The target is the LexA repressor DNA-binding domain-containing protein from a Candidatus Saccharibacteria bacterium.

Target sequence: MRERTTKKQQELLQYISEFLNEHNYAPSYREIMVALGYKSVSTVAVHVDGLISKGYLTKSDKSARSIRMAMEATGDNGHIAWLRTEITRRETAGASEEDLVTLRKAMELLEKQ

Starting binder: DILDDLIYIYRALRRLLRRMFRKMNGGSDDDGDDDDDVYYSDEDIRVILGFMSILQSLRRRIRRALRNQ

This is the structural model for those sequences.
């Protein structure tokens, strides 16, 4: 079973990711609705639930303020090892060199800290 | 400066993520005629978001440590 993010879900991921980068708290459903032009907060909630179901986001309670990226740092070295494996897999599969350069630079920063 | 490097790489990853979404939705700005070699999936999205999230967390930890000096 393969589930692919929709264009609406991709826009939502970008918005939530940027909001979390700029703030120490998640956006409310109303803030998301206004920013992305949804007609209602319940439509936003449906899309957020879809992203949670697909493993992109998590929530600790019913509040939109509890939204986090699923891979938010926990101090678990397993996440870094997994990322290294994913870089290697893409090198073997012949991914774009431009993409690989960006990923390698990111990994170098993570491993040297 | 480590904070500047973290910001630079985060922005590069964000740019890559945006490019991935454009390619996946067929909205390519094809100035050339060869774009059939690059395909992306949800697994690529997960990897990019993973890097961005971990780099963001590292940046916050470093900023907090410097602020406490």
């Amino acid at each position: 079973m393969r589930e692919r993010t929709t264009k609406k879900q991709q826009e939502l991921l970008q918005y939530i990711s940027e909001f979390l980068n700029e703030h120490n708290y998640a956006p409310s459903y109303r803030e998301i609705m206004v920013a992305l032009g949804y007609k209602s907060v319940s439509t936003v909630a449906v899309h957020v639930d879809g992203l949670i179901s697909k493993g992109y986001l998590t929530k600790s309670d019913k509040s939109a303020r509890s939204i986090r990226m699923a891979m938010e740092a926990t101090g678990d070295n397993g996440h870094i090892a997994w990322l290294r494996t994913e870089i290697t897999r893409r090198e073997t599969a012949g991914a774009s060199e431009e993409d690989l350069v960006t990923l390698r630079k990111a990994m170098e920063l993570l491993e040297k800290q | 400066d480590i904070l500047d490097d973290l910001i630079y790489i985060y922005r590069a990853l964000r740019r890559l993520l945006r490019r991935m979404f454009r390619k996946m939705n067929g909205g390519s700005d094809d100035d050339g005629d060869d774009d059939d070699d690059v395909y992306y999936s949800d697994e690529d999205i997960r990897v990019i978001l993973g890097f961005m999230s971990i780099l963001q967390s590292l940046r916050r930890r470093i900023r907090r440590a410097l602020r406490n000096q």

All structures and binding outcomes here are computed predictions; none has been measured in an experiment.

## Round 1: D42Y

With D42Y, predicted affinity falls sharply. Asp42, in the binder's second helix, packs against target Arg4 and hydrogen-bonds to target Thr5 and Tyr56. Tyrosine keeps only packing against Tyr56, and the binder shifts. The bulky ring probably cannot replace a compact hydrogen-bond acceptor here. The starting design remains the parent, the design on which the next mutations are made.

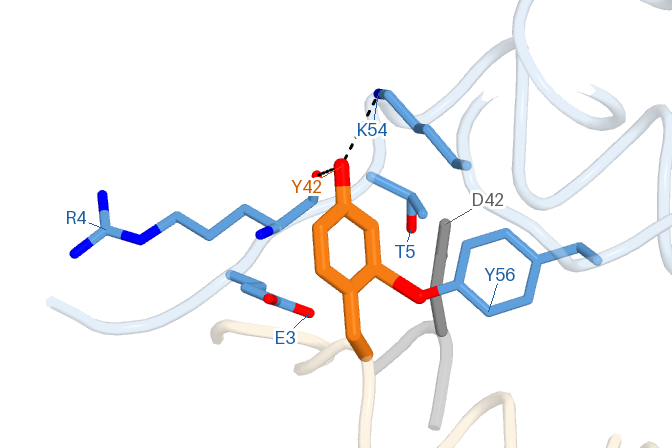
D42Y near target Arg4, Thr5 and Tyr56, with the old binder overlaid on the new pose; the old side chain is gray, the new one orange and the target's residues blue. Here and below, any dashes link polar atoms that lie close in one sampled model; some don't hold up in repeat predictions, and the text doesn't count them.

## Round 2: L6Q, I9Y, I54T

Together, L6Q, I9Y and I54T bring a steep fall in predicted affinity. In the parent, first-helix Leu6 and Ile9 rest against target Leu109, while second-helix Ile54 meets target Leu110. The variant has no reliable binding pose. More polar side chains plausibly suit these leucines poorly, though no single mutation can be blamed.

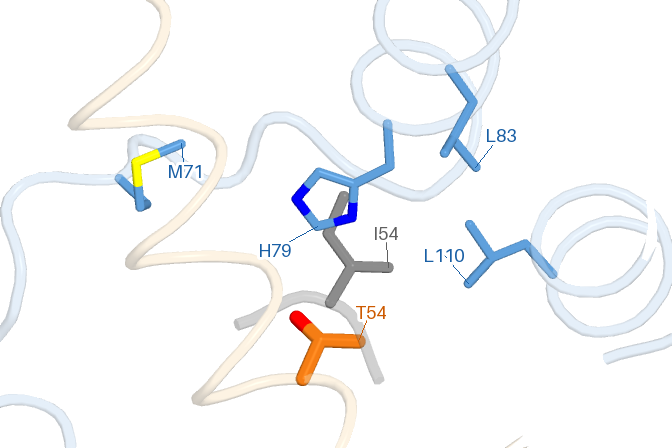
I54T beside target Met71, His79, Leu83 and Leu110.

## Round 3: D44N

D44N raises predicted affinity. Second-helix Asp44 forms a salt bridge with target Arg90, whereas the neutral asparagine has no lasting partner. The binder repositions, bringing its Asp5 into a salt bridge with target Lys105 and its Ile9 against target Thr102. Giving up one ion pair may allow a better fit elsewhere. This variant becomes the parent.

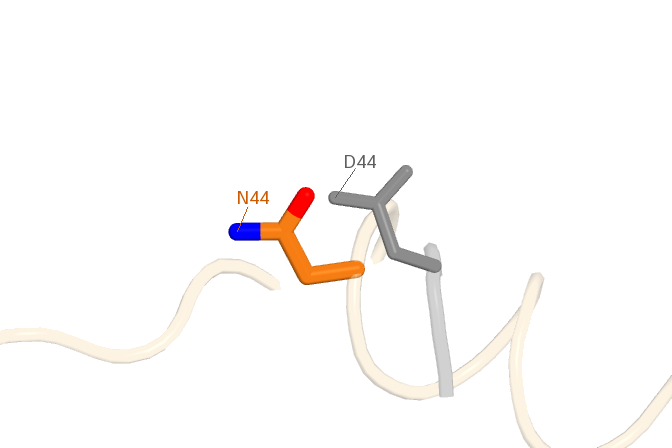
D44N, with the old binder overlaid on the new pose and no target residue near enough to draw.

## Round 4: G50S, Q56N, L58Y

Predicted affinity drops steeply with G50S, Q56N and L58Y, all in the second helix. In the parent, Gly50 grazes target Trp82, Leu58 grazes target Leu110, and Gln56 has no consistent contact. No dependable pose emerges for the variant. Added bulk at 50 or 58 might crowd the interface, but such light contacts do not settle the cause.

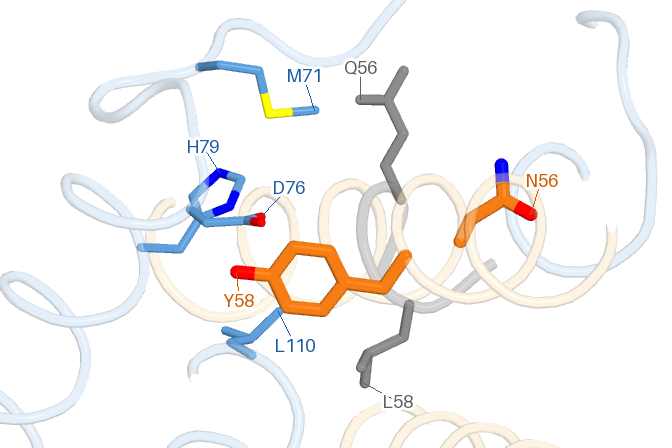
L58Y and Q56N overlaid on the earlier pose, near target Met71, Asp76, His79 and Leu110.

## Round 5: Y10Q

Under Y10Q, predicted affinity falls by a wide margin. From the first helix, Tyr10 hydrogen-bonds to the backbone of target Asn21. Glutamine only brushes that residue, and binder Arg14 loses its salt bridge to target Glu22. Although glutamine can donate hydrogen bonds, it may lack the reach and rigidity of tyrosine.

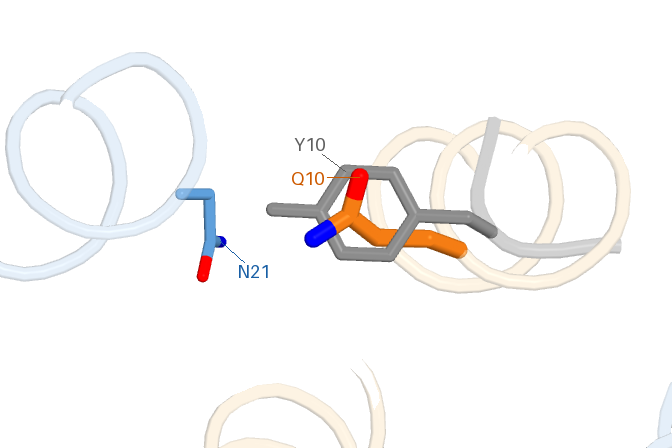
Y10Q beside target Asn21.

## Round 6: Y10N

Y10N also lowers predicted affinity sharply. The still shorter asparagine makes no persistent target contact, and binder Arg14 loses its packing on target Asn21 and a salt bridge to target Glu18. Both amides thus suggest that polarity alone is insufficient at this position. The parent keeps Tyr10.

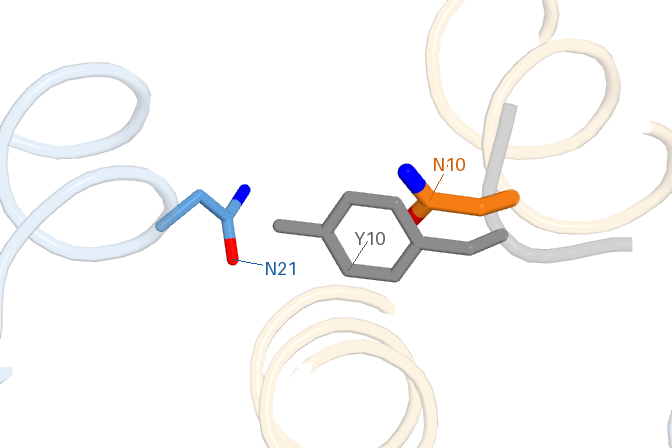
Y10N beside target Asn21.

## Round 7: D5E, A12S, M52Q

Predicted affinity rises with D5E, A12S and M52Q. Second-helix Met52 packs against target Ser17, Asn21 and Met69. Glutamine, of similar length, still packs on Ser17 and Met69 and adds hydrogen bonds to Ser17 and Asn21, suiting this partly polar patch.

In the first helix, Glu5 retains contact with target Leu109 but loses the salt bridge to target Lys105. Ser12, like the alanine before it, only skims target Thr102. The new hydrogen bonds are the likeliest source of the gain, though M52Q is not tested alone. All three mutations pass into the new parent.

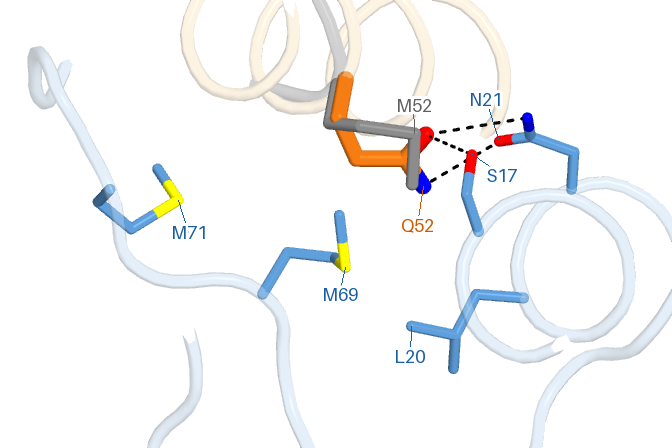
M52Q among target Ser17, Leu20, Asn21, Met69 and Met71.

## Round 8: L13V, L49V, R61K

The combination L13V, L49V and R61K lowers predicted affinity. In the binder's first helix, Leu13 packs on target Thr102, which the shorter valine scarcely reaches. In the second, Val49 keeps target Tyr56 and Met69 but loses Glu72. Lys61 stays near target Leu109, Leu110 and Lys112, yet lacks arginine's salt bridge to target Asp76. Each mutation gives something up, so this round cannot apportion the cost.

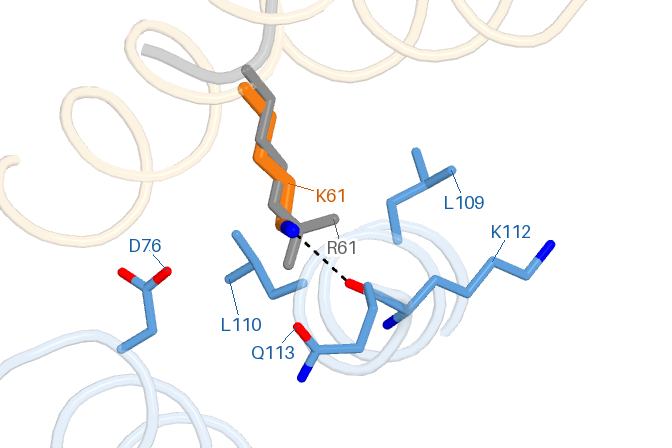
R61K near target Asp76, Leu109, Leu110 and Lys112.

## Round 9: V38R

V38R leaves predicted affinity about level. Val38, in the loop between the binder's helices, lightly touches target Thr5 and Thr6. Arginine instead lies against target Arg2, bringing like charges together. Flexible loops may accommodate this pairing, or a new salt bridge from binder Glu5 to target Lys112 may offset it. The parent stands.

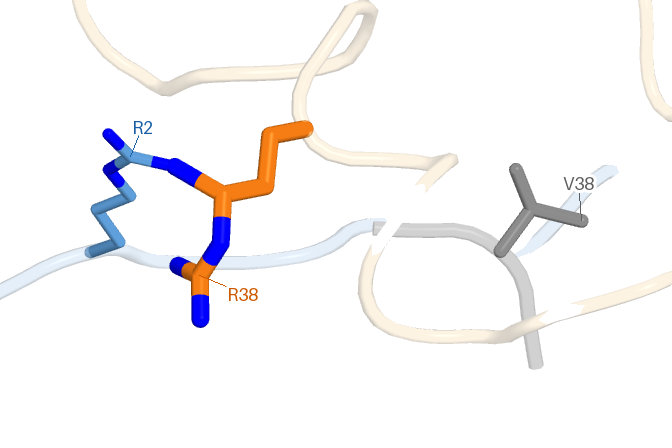
V38R beside target Arg2, with the old binder overlaid on the new pose.

## Round 10: V38R, Y39T, L49V

Predicted affinity hardly moves with V38R, Y39T and L49V. Arg38 now approaches target Arg4, another positive residue. Its loop neighbor Tyr39 packs on and hydrogen-bonds to Arg4 in the parent, and threonine loses both interactions. Val49 again keeps target Tyr56 and Met69 without Glu72. The lost contacts appear dispensable in this combination, but nothing is carried forward.

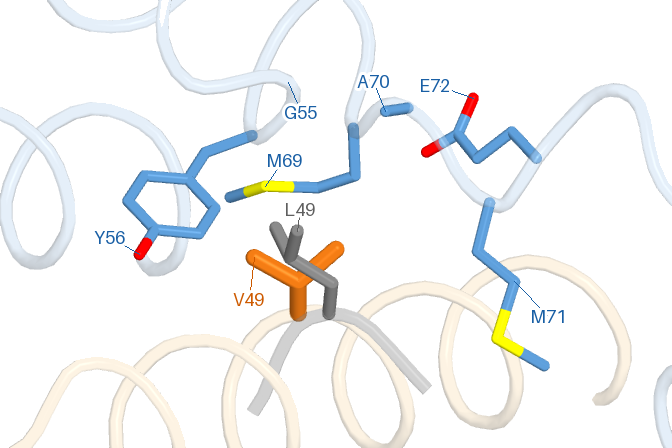
L49V near target Tyr56, Met69 and Glu72.

## Round 11: E5F, D35E, Q52N

With E5F, D35E and Q52N, predicted affinity falls. Phe5 adds packing on target Lys105 to the existing Leu109 contact, and loop position 35 stays clear of the target. Asn52, a methylene shorter than glutamine, still hydrogen-bonds to target Ser17 but no longer to Asn21. That lost reach is a reasonable explanation, although the other mutations may contribute.

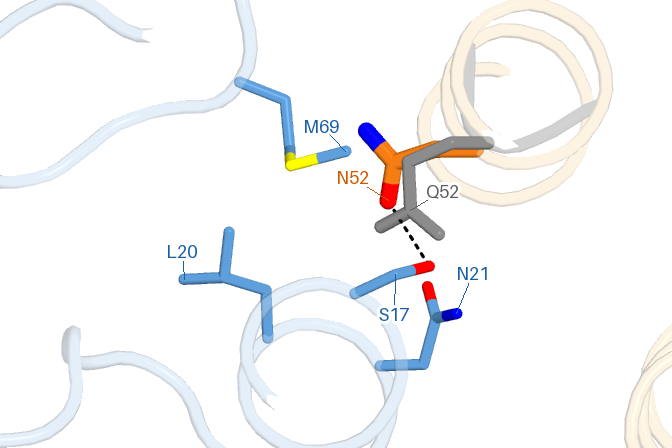
Q52N among target Ser17, Leu20, Asn21 and Met69.

## Round 12: D33N, S41K, V47L

D33N, S41K and V47L produce no clear change in predicted affinity. In the loop, residue 33 has no regular partner before or after, and Lys41 loses serine's faint contact with target Arg2. Second-helix Val47 packs on target Trp82 and Glu86, which leucine only grazes, so a larger side chain need not pack better. A new salt bridge from binder Glu43 to target Arg89 may compensate. The parent is retained.

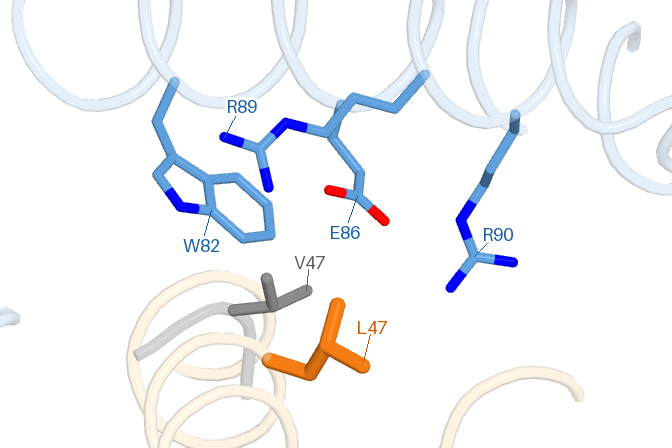
V47L near target Trp82, Glu86, Arg89 and Arg90.

## Round 13: R61K

On its own, R61K holds predicted affinity roughly steady. Lysine gives up the salt bridge to target Asp76 and the hydrogen bonds to the backbone of target Leu109 and Leu110, but keeps the one to Lys112. Binder Arg60 takes over the pairing with Asp76, which may explain the tolerance. Arg61 stays in the parent. Since L49V is also tolerated in round 10, suspicion for round 8 turns to L13V or to the combination.

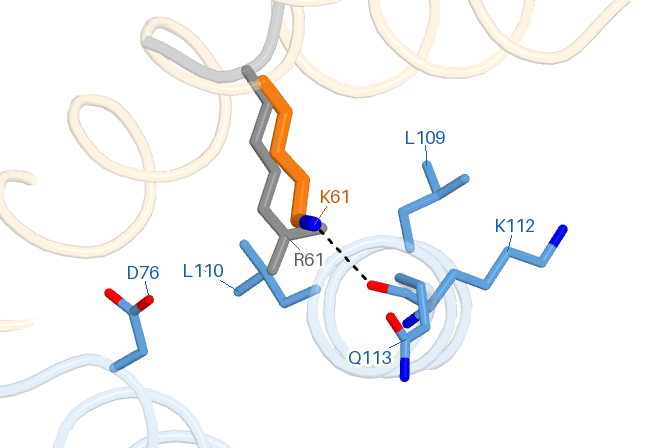
R61K alone, near target Asp76, Leu109, Leu110 and Lys112.

## Round 14: E5R, F51R, S53N

A large fall in predicted affinity follows E5R, F51R and S53N. In the parent, Glu5 rests on target Leu109. On the second helix, Phe51 lies against target Trp82, Glu86, Arg90 and Leu103, and Ser53 hydrogen-bonds to target His79 and the Ala73 backbone. The variant's placement is too uncertain to assign contacts. Forcing a charge into the phenylalanine's partly hydrophobic site, beside Arg90, is a plausible but unisolated cause.

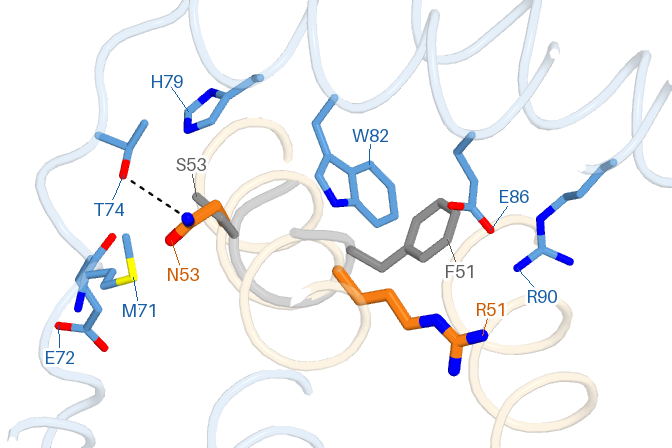
F51R and S53N near target Met71, His79, Trp82, Glu86 and Arg90.

## Round 15: F21T, S41Y, L49V

Predicted affinity stays much the same with F21T, S41Y and L49V. First-helix Phe21 covers target Leu13, Gln14 and Ser17, while threonine reaches only Gln14. Meanwhile, Tyr41 packs on target Thr6, Lys7 and Gln10, and Val49 exchanges target Glu72 for target Leu13. Gains and losses may cancel. Binder Tyr10 also loses its hydrogen bond, hinting that its value extends beyond that bond. The parent is unchanged.

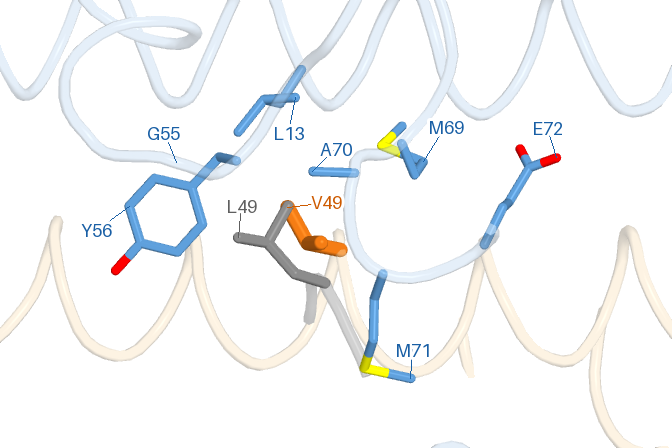
L49V near target Leu13, Tyr56, Met69 and Glu72.

## Round 16: I9T, F21I, I45M

I9T, F21I and I45M send predicted affinity far down. Thr9 keeps isoleucine's partners, target Lys105, Ala106 and Leu109, but offers them less hydrophobic surface. Ile21 makes only glancing contact with target Gln10 and Gln14. Second-helix Met45 keeps target Tyr56 and trades target Leu13 for Thr5 and Gln10. Both 21 and 45 therefore leave target Leu13, which may matter, though the mutations cannot be separated.

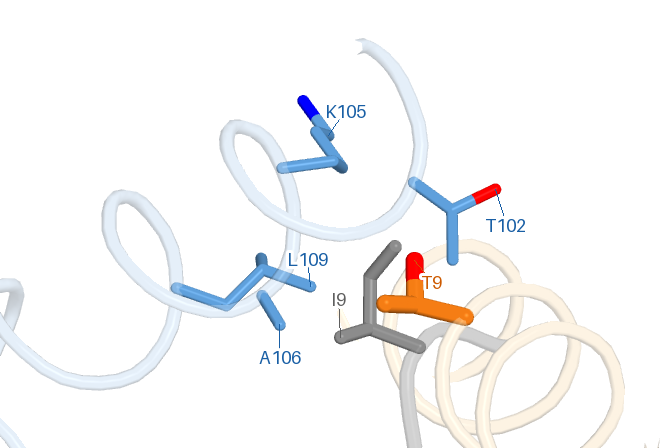
I9T beside target Thr102, Lys105, Ala106 and Leu109.

## Round 17: I54V

After I54V, predicted affinity is essentially unchanged. Ile54 packs on target His79, Trp82 and Leu110, and valine settles against Trp82 and Leu83. The site seems to accept a slightly smaller side chain that remains hydrophobic. The parent keeps isoleucine.

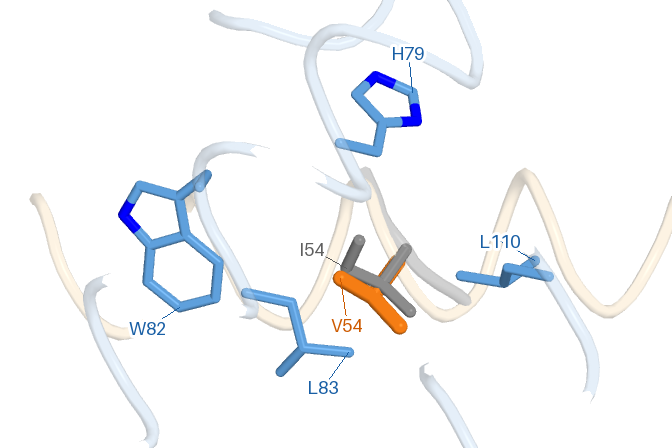
I54V among target His79, Trp82, Leu83 and Leu110.

## What the target wants

The best design overall comes from round 7 and carries D5E, A12S, D44N and M52Q. Its modelled interface is confident, and its predicted affinity is far above that of the starting binder.

Final binder: DILDELIYIYRSLRRLLRRMFRKMNGGSDDDGDDDDDVYYSDENIRVILGFQSILQSLRRRIRRALRNQ

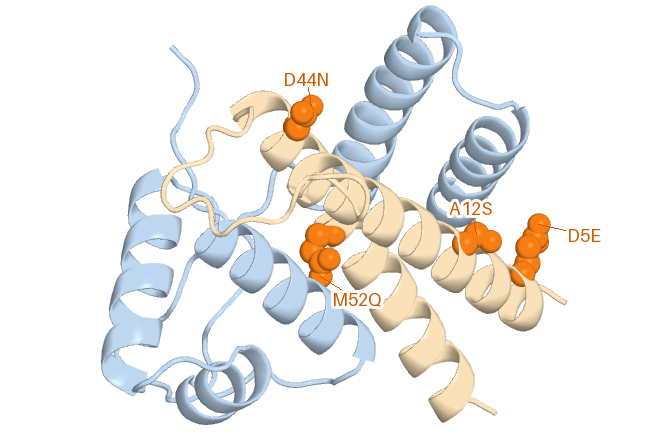
The final complex, with the target pale blue, the binder pale orange and the side chains that differ from the start as orange spheres.

The predictions favor a hydrophobic core with well-placed polar groups around it. Binder Leu6, Ile9 and Leu13 cover the target helix running from Thr102 to Leu109. Binder Phe51 and Ile54, or valine at 54, meet target Trp82 and its neighbors, while binder Ile45 and Leu49 rest on target Tyr56. Polar or charged replacements at 6, 9, 51 and 54 all accompany large predicted losses, though always alongside other mutations.

Around target Ser17 and Asn21, reach appears to matter: the predictions favor tyrosine at binder position 10 and, less directly, glutamine at 52. Avoid amides at 10, and be wary of shortening 52. Near target Thr5 and Tyr56, position 42 does better with aspartate than tyrosine, while 44 does better with neutral asparagine, even at the price of a salt bridge. Lysine can stand in for arginine at 61, and loop positions 33, 38, 39 and 41 tolerate the changes tried without offering a predicted gain.